# Side chains at the interface: a minibinder for a PepSY domain-containing protein

The starting design was a helical minibinder of 64 residues, and its target was a PepSY domain-containing protein from Hyphomicrobiales.

Target sequence, possibly a single domain: MKRTAIAALAAVMLTAAWAPAQAGCVPWKSAGAIISQNSLVPGNVIYNKVQSKTGGKVISATLCESGGKFVYKIVVLGKKGDVTNLTVDARTGQF

Starting binder: SNDEIEELMKALKKLIKKAKKPRLRKAAKLFLKMIQQMSDEEQEMQIDFIEDRVEEFEEIVAEE

The two are predicted to dock like this:
Amino acid sequence: MKRTAIAALAAVMLTAAWAPAQAGCVPWKSAGAIISQNSLVPGNVIYNKVQSKTGGKVISATLCESGGKFVYKIVVLGKKGDVTNLTVDARTGQF
Amino acid sequence: SNDEIEELMKALKKLIKKAKKPRLRKAAKLFLKMIQQMSDEEQEMQIDFIEDRVEEFEEIVAEE
């Protein structure tokens, strides 16, 4: 009896166990550790860049991870009351 | 101080009720939620940041 059952079980585990591709946003208190551990651009640098380029004020910022990619989900309040949602690459600060 | 933060949050709650535009109201709710998730120490450290945004919301709502 040739056994490739181990390989089949491993394939199942790979598809089921590691579907961390689901978008996940970190709790605020956990963001600092994740920023440090992954060498991400710090939140204050992101806030300043976004405000400089948009002319608005950041009123919400959330660090989210999906498929090994880290992004800041940013909400910007403009002077006219317009509200903009931005996704900023947390490794580069690009958006 | 805690008193000033409480007054700012109270003002923001009133602005949420007063805002006419749905997206503006949602933005103000998001900002309130962010303040509420801060510890007392963080709120005090961020008081100028909080005050500046509450004032911006006040100006925008007043011009609706």
């Amino acid at each position: 009896m040739k056994r490739t059952a181990i390989a089949a079980l491993a394939a199942v585990m790979l598809t089921a166990a590691w579907a961390p591709a689901q978008a996940g946003c970190v709790p605020w208190k956990s963001a600092g550790a994740i920023i440090s551990q992954n060498s991400l651009v710090p939140g204050n640098v992101i806030y300043n860049k976004v405000q400089s380029k948009t002319g608005g004020k950041v009123i919400s910022a959330t660090l989210c991870e999906s498929g090994g990619k880290f992004v800041y989900k940013i909400v910007v309040l403009g002077k006219k009351g317009d509200v903009t949602n931005l996704t900023v690459d947390a490794r580069t600060g690009q958006f | 101080s805690n008193d000033e933060i409480e007054e700012l949050m109270k003002a923001l709650k009133k602005l949420i009720k007063k805002a006419k535009k749905p997206r503006l109201r949602k933005a103000a709710k998001l900002f309130l939620k962010m303040i509420q998730q801060m510890s007392d120490e963080e709120q005090e450290m961020q008081i100028d940041f909080i005050e500046d945004r509450v004032e911006e919301f006040e100006e925008i709502v007043a011009e609706e």

The binder's second and third helices lay against the target's strands. Binder residues F31, M34 and F57 gathered around target I59, while F57 and I60 met target L77. Binder D52 and E56 formed salt bridges with target K57, and binder R53 hydrogen-bonded to target Q51 and the backbone of V58. Binder R23 and A27 engaged target V83.

All structures and outcomes here were computed, with the effect of each substitution inferred from a predicted complex rather than measured.

## Trial 1

Changing I to L at position 60 seemingly left predicted affinity far below that of the starting design, the first incumbent. Binder I60 had rested against target L77, K79 and G81, but the variant could not be placed reliably. The two side chains are isomers, so shape probably mattered here.

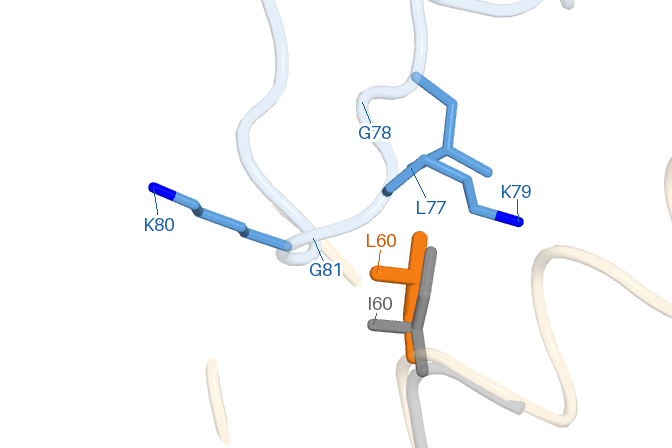
I to L at position 60, overlaid on the earlier pose, with the old side chain gray, the new one orange, and target residues including L77, K79 and G81 blue. Only one of the repeated predictions is pictured each time, with dashes for its possible hydrogen bonds; the text goes by what most predictions agree on, which may be fewer bonds.

## Trial 2

With D to W at position 52 and E to Y at position 56, predicted affinity decreased sharply relative to the incumbent. Both acids had paired with target K57, and no dependable binding mode emerged without them. Aromatic rings cannot form those salt bridges, though their bulk could equally have caused the loss.

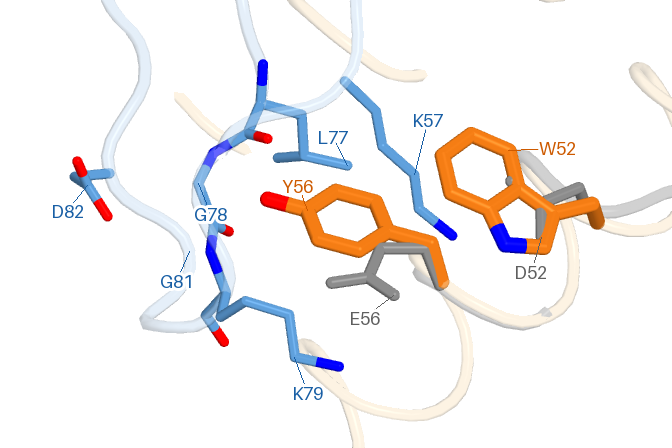
D to W at position 52 and E to Y at position 56, overlaid on the earlier pose near target K57 and L77.

## Trial 3

Our model suggested that R to I at position 23, with I to N at position 60, greatly hindered recognition of the target. The variant's placement was uncertain. Isoleucine could not reproduce arginine's hydrogen bond to the backbone of target V83, and asparagine put a polar group where target L77 had met a hydrocarbon. Either could have been responsible.

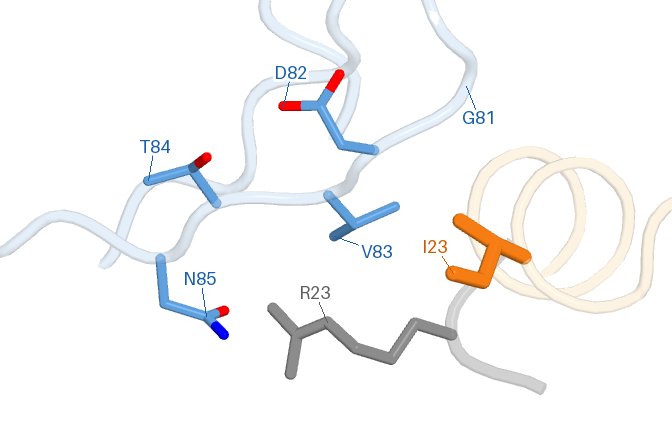
R to I at position 23, near target G81 through N85.

## Trial 4

The variant with L to Y at position 24 had much lower predicted affinity than the incumbent. Binder L24 had only grazed target L77, G81 and V83, yet tyrosine left the complex poorly defined. There may have been too little room for a ring.

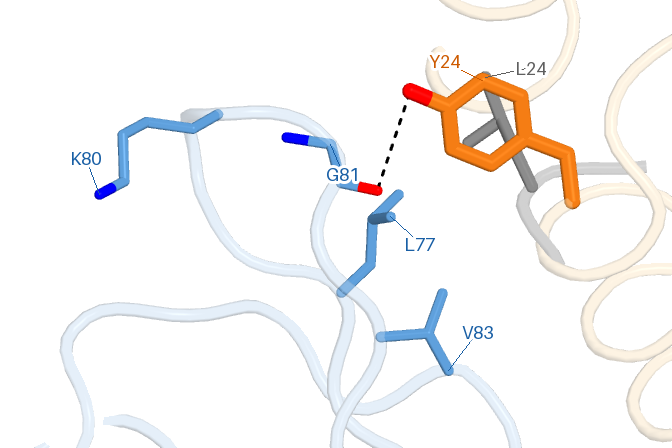
L to Y at position 24, near target L77, G81 and V83.

## Trial 5

With L to V at position 24, modelled affinity fell far below the incumbent's, and the binder found no convincing position. Both a larger and a smaller residue had now fared badly. Leucine's faint target contacts did not explain this; it may have supported the binder's own fold.

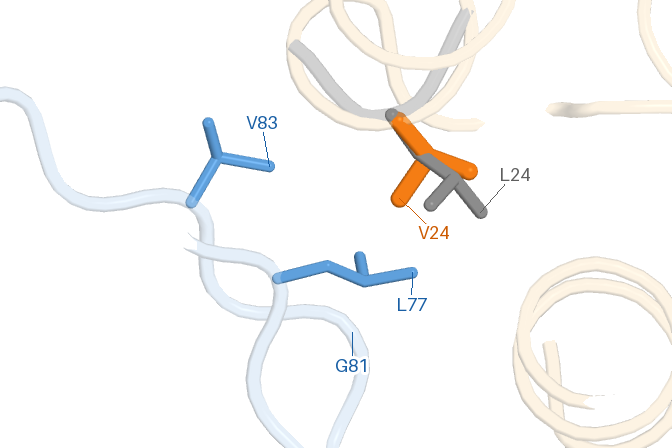
L to V at position 24, overlaid on the earlier pose near target L77, G81 and V83.

## Trial 6

Our model suggested that F to W at position 57, with I to T at position 60, severely hindered recognition. The original pair had covered target I59 and L77, and the variant gave no trustworthy complex. Enlarging one side chain while making the other smaller and more polar plausibly spoiled the hydrophobic fit.

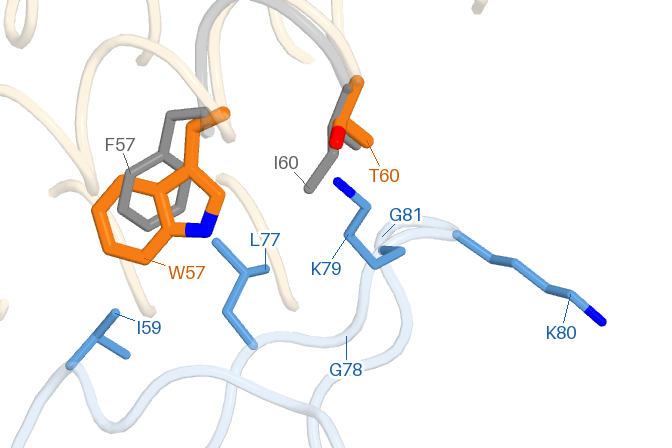
F to W at position 57 and I to T at position 60, overlaid on the earlier pose near target I59 and L77.

## Trial 7

Combining R to E at position 53 with E to Y at position 56 gave lower predicted affinity than the incumbent's. Binder E53 still touched target K57 but lacked arginine's hydrogen bonds. Binder Y56 traded the salt bridge for hydrogen bonds to the backbone of target L77 and K79. Elsewhere, binder M38 and Q46 reached target W28, while binder I60 left target G81. The new contacts apparently did not repay the losses.

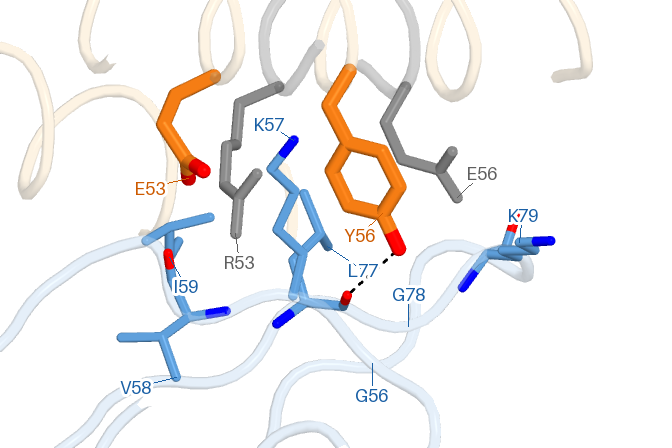
R to E at position 53 and E to Y at position 56, near target K57, V58, L77 and K79.

## Trial 8

With F to I at position 31, computed affinity dropped steeply relative to the incumbent. The ring had leaned on target I59, and the variant had no reliable orientation. Isoleucine is also hydrophobic, but its shorter, branched side chain may not have filled the same space.

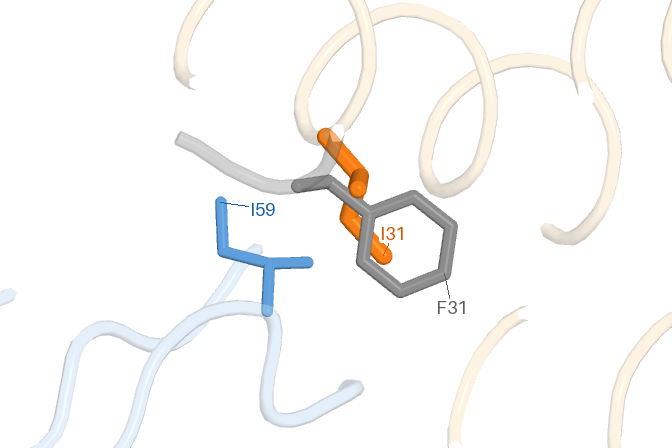
F to I at position 31, beside target I59.

## Trial 9

Our model suggested that E to R at position 51, with I to L at position 60, strongly hindered recognition. Binder E51 had made no lasting target contact, and the variant could not be docked with confidence. The leucine substitution had been very damaging alone, so little could be learned about the charge reversal.

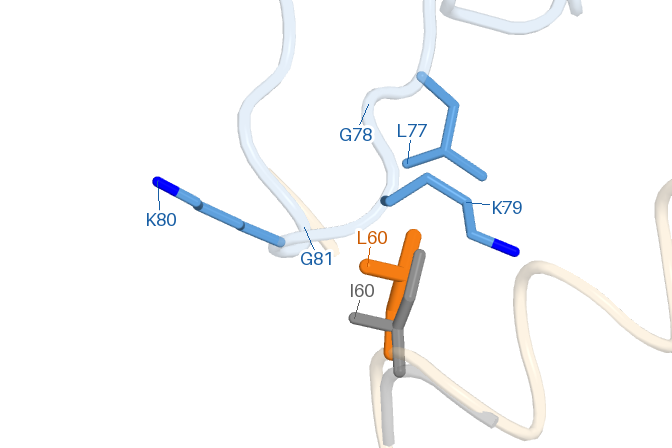
I to L at position 60, overlaid on the earlier pose near target L77 through G81.

## Trial 10

The variant with M to F at position 34 and Q to E at position 37 had far higher predicted affinity than the incumbent. Binder F34 kept methionine's contacts with target I59 and S60 and extended to W28 and A61. Where Q37 had lacked a steady partner, binder E37 hydrogen-bonded to the backbone of target W28 and made a backbone-to-backbone hydrogen bond with target K29.

Binder R23 and A27 loosened their hold on target V83, as did binder E56 on target L77. The grip around W28 presumably outweighed these losses, although neither substitution was tested alone. Both were carried forward in the new incumbent.

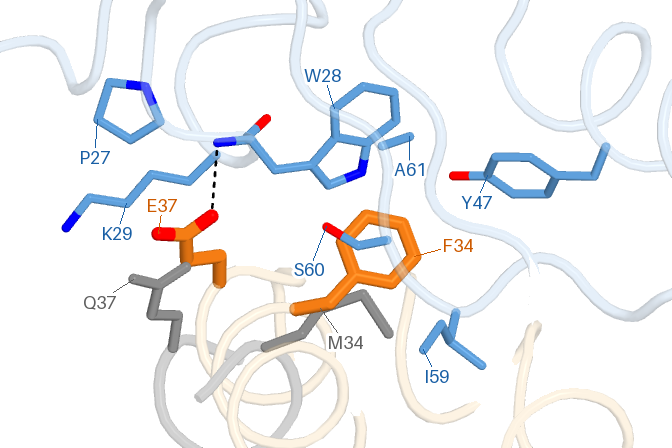
M to F at position 34 and Q to E at position 37, near target W28, K29, I59, S60 and A61.

## Trial 11

With F to M at position 49, predicted affinity decreased greatly relative to the new incumbent. Binder F49 had lain against target Y47, whereas methionine found no stable contact. Binder F34 also lost target I59, and binder D52 no longer nestled against target K57. Binder R53 now sat close to that lysine's like charge, so repulsion may have added to the cost.

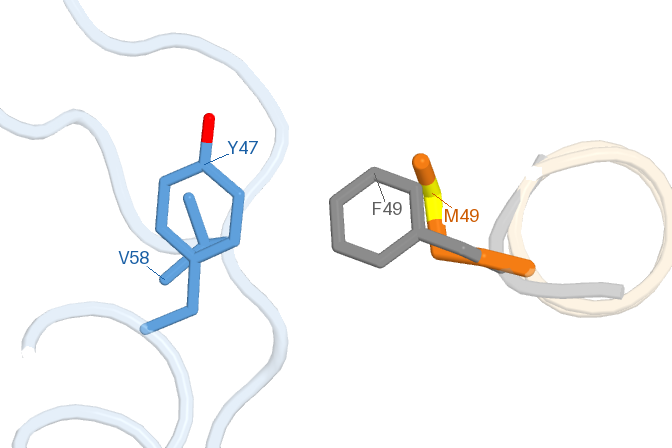
F to M at position 49, near target Y47 and V58.

## Trial 12

Our model suggested that I to L at position 60 hindered recognition in this incumbent. Leucine kept target L77 and G81 but lost K79. Binder L30 gained target S60, while near target K57, binder D52 fitted less closely and R53 brought a like charge. The penalty was milder than in trial 1, perhaps because the contacts around target W28 now steadied the complex.

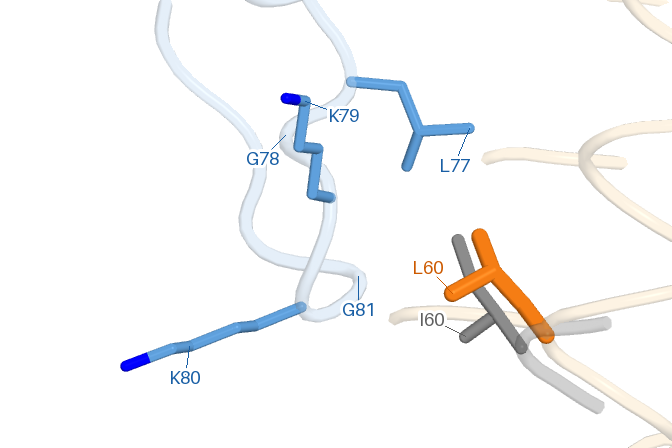
I to L at position 60, near target L77, K79 and G81.

## Trial 13

Pairing F to Y at position 49 with D to L at position 52 seemingly put modelled affinity far below the incumbent's. One substitution added a hydroxyl to the ring facing target Y47, and the other removed a salt bridge to target K57. The resulting complex was too uncertain to show which mattered.

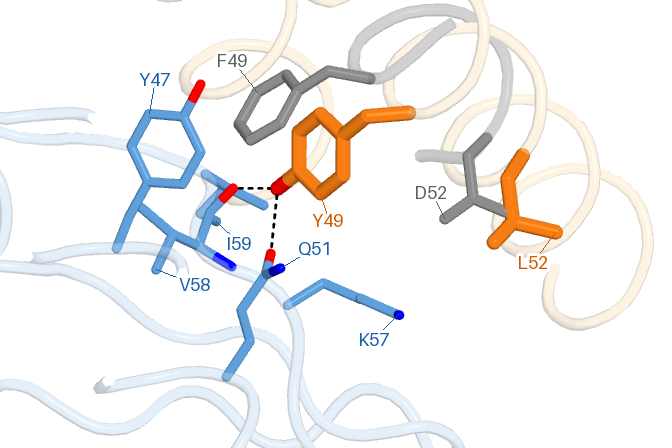
F to Y at position 49 and D to L at position 52, near target Y47, Q51 and K57.

## Trial 14

With A to S at position 27 and D to Y at position 52, predicted affinity decreased drastically, and no clear binding mode remained. Binder A27 had only brushed target I59 and V83, hydrophobic neighbours that may suit serine poorly. Tyrosine also replaced a charged partner of target K57 with a large ring, another possible cause.

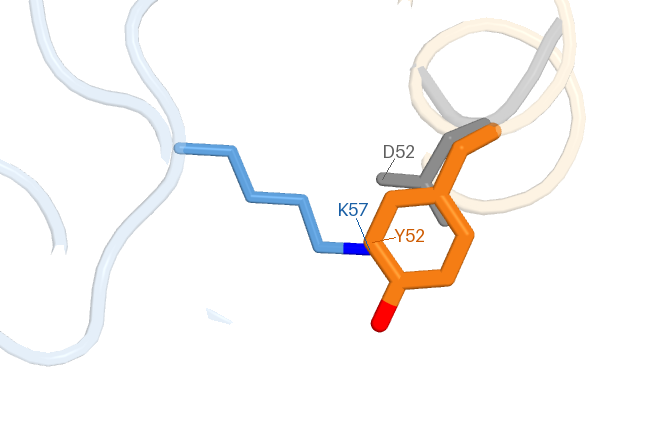
D to Y at position 52, overlaid on the earlier pose beside target K57.

## Trial 15

Our model suggested that E to Y at position 37 hindered recognition. Glutamate's hydrogen bonds with the backbone of target W28 and K29 disappeared, and tyrosine merely skimmed those residues. A bulky ring probably fitted this spot less well than a smaller acid.

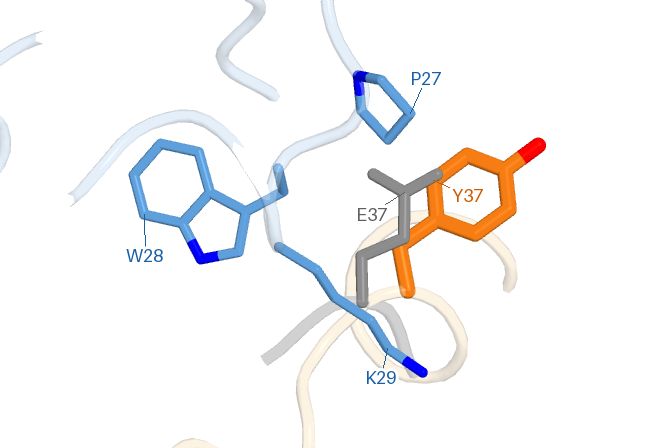
E to Y at position 37, near target P27, W28 and K29.

## Trial 16

The variant with M to E at position 45 and R to T at position 53 had higher predicted affinity than the incumbent. Neither residue at position 45 held a steady target contact. Binder T53 stayed against target K57 but gave up arginine's hydrogen bonds to Q51 and V58, and both salt bridges to K57 vanished.

In exchange, binder E42 hydrogen-bonded to target Y47, binder L30 met target S60, and binder E37 settled against target K29. Removing a long, positive side chain beside a lysine may have let the binder reseat itself, though position 45 could have contributed indirectly. Both substitutions entered the incumbent.

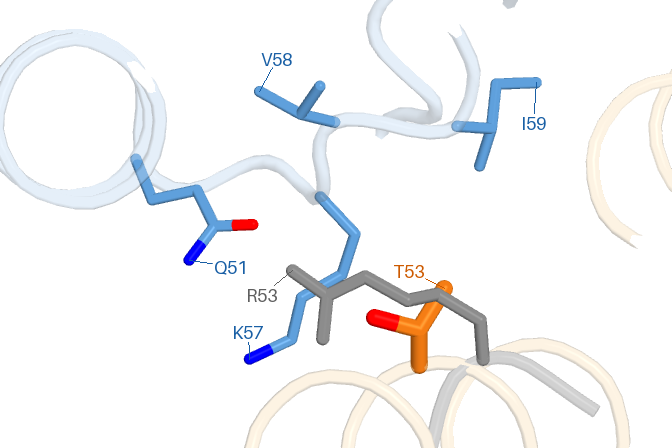
R to T at position 53, near target Q51, K57, V58 and I59.

## Trial 17

With F to M at position 49, predicted affinity increased relative to the incumbent, and the substitution was kept. Phenylalanine had by now been touching target Y47, Q51 and V58, and methionine retained Y47 and Q51. These contacts alone did not explain the gain.

The same substitution had been very costly in trial 11, before positions 45 and 53 changed. Flexible methionine perhaps suited the rearranged interface, which showed why a rejected substitution can deserve another try once its neighbours differ.

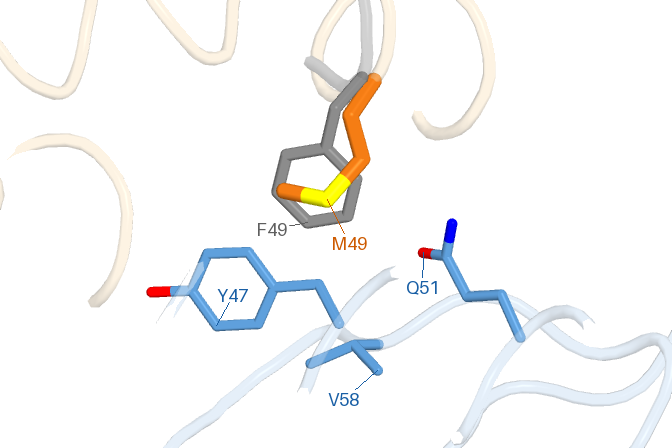
F to M at position 49, near target Y47, Q51 and V58.

## Trial 18

Our model suggested that E to D at position 37, with D to N at position 52, had little effect on recognition, so the incumbent stayed. Binder D37 remained against target W28 and K29 without glutamate's hydrogen bonds, and position 52 only grazed target K57 before and after. New contacts from binder F34 to target V58 and binder E45 to target N44 may have offset the lost bonds.

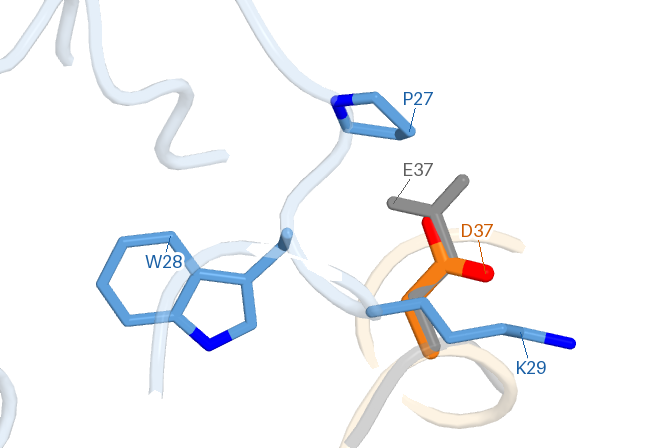
E to D at position 37, near target P27, W28 and K29.

## Trial 19

The variant with A to V at position 27 and E to G at position 45 had about the same predicted affinity as the incumbent and was not adopted. Valine pressed more fully on target V83, glycine gave up a faint contact with target N44, and binder F34 reached target V58. These changes seemingly either cancelled or mattered little.

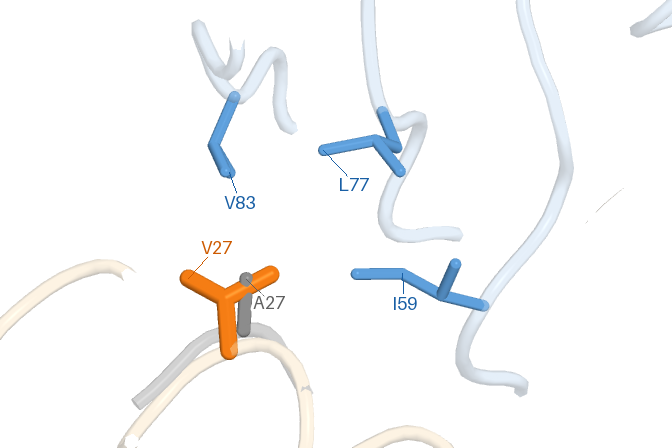
A to V at position 27, near target I59, L77 and V83.

## The best design and what the predictions favored

The best design came from trial 17 and was predicted to bind far better than the start. It carried M to F at position 34, Q to E at position 37, M to E at position 45, F to M at position 49 and R to T at position 53.

Final binder: SNDEIEELMKALKKLIKKAKKPRLRKAAKLFLKFIQEMSDEEQEEQIDMIEDTVEEFEEIVAEE

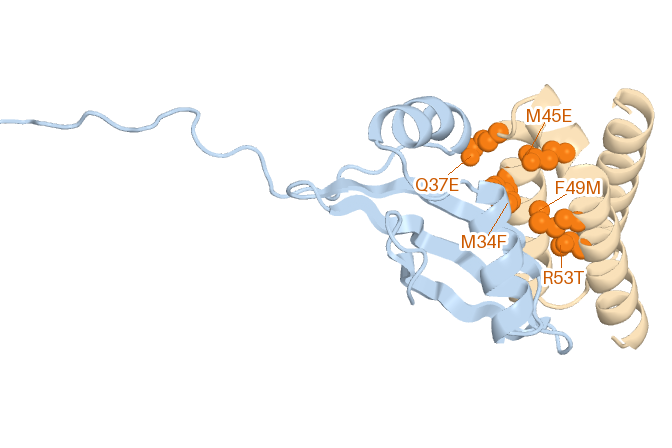
The final complex, with the target pale blue, the binder pale orange and the side chains that differ from the start as orange spheres.

The predictions favored a hydrophobic face over target I59 and L77, built from binder L30, F31, F57 and I60. Shape counted: phenylalanine beat isoleucine at position 31, and isoleucine beat leucine at position 60. They also favored extending the interface toward target W28 and Y47, with an aromatic ring at binder position 34, an acid at 37, and support from E42 and Q46. Methionine was preferred at position 49 only once E45 and the small, neutral T53 were present. Binder T53 and E56 still touched target K57, but the best design needed no salt bridge to it.

The predictions argued against tyrosine at position 37 and against tyrosine or valine in place of binder L24. Large side chains at 52, tyrosine at 49 or 56, tryptophan at 57 and polar residues at 60 also appeared only in losing variants, although always alongside another substitution, so those warnings were less certain.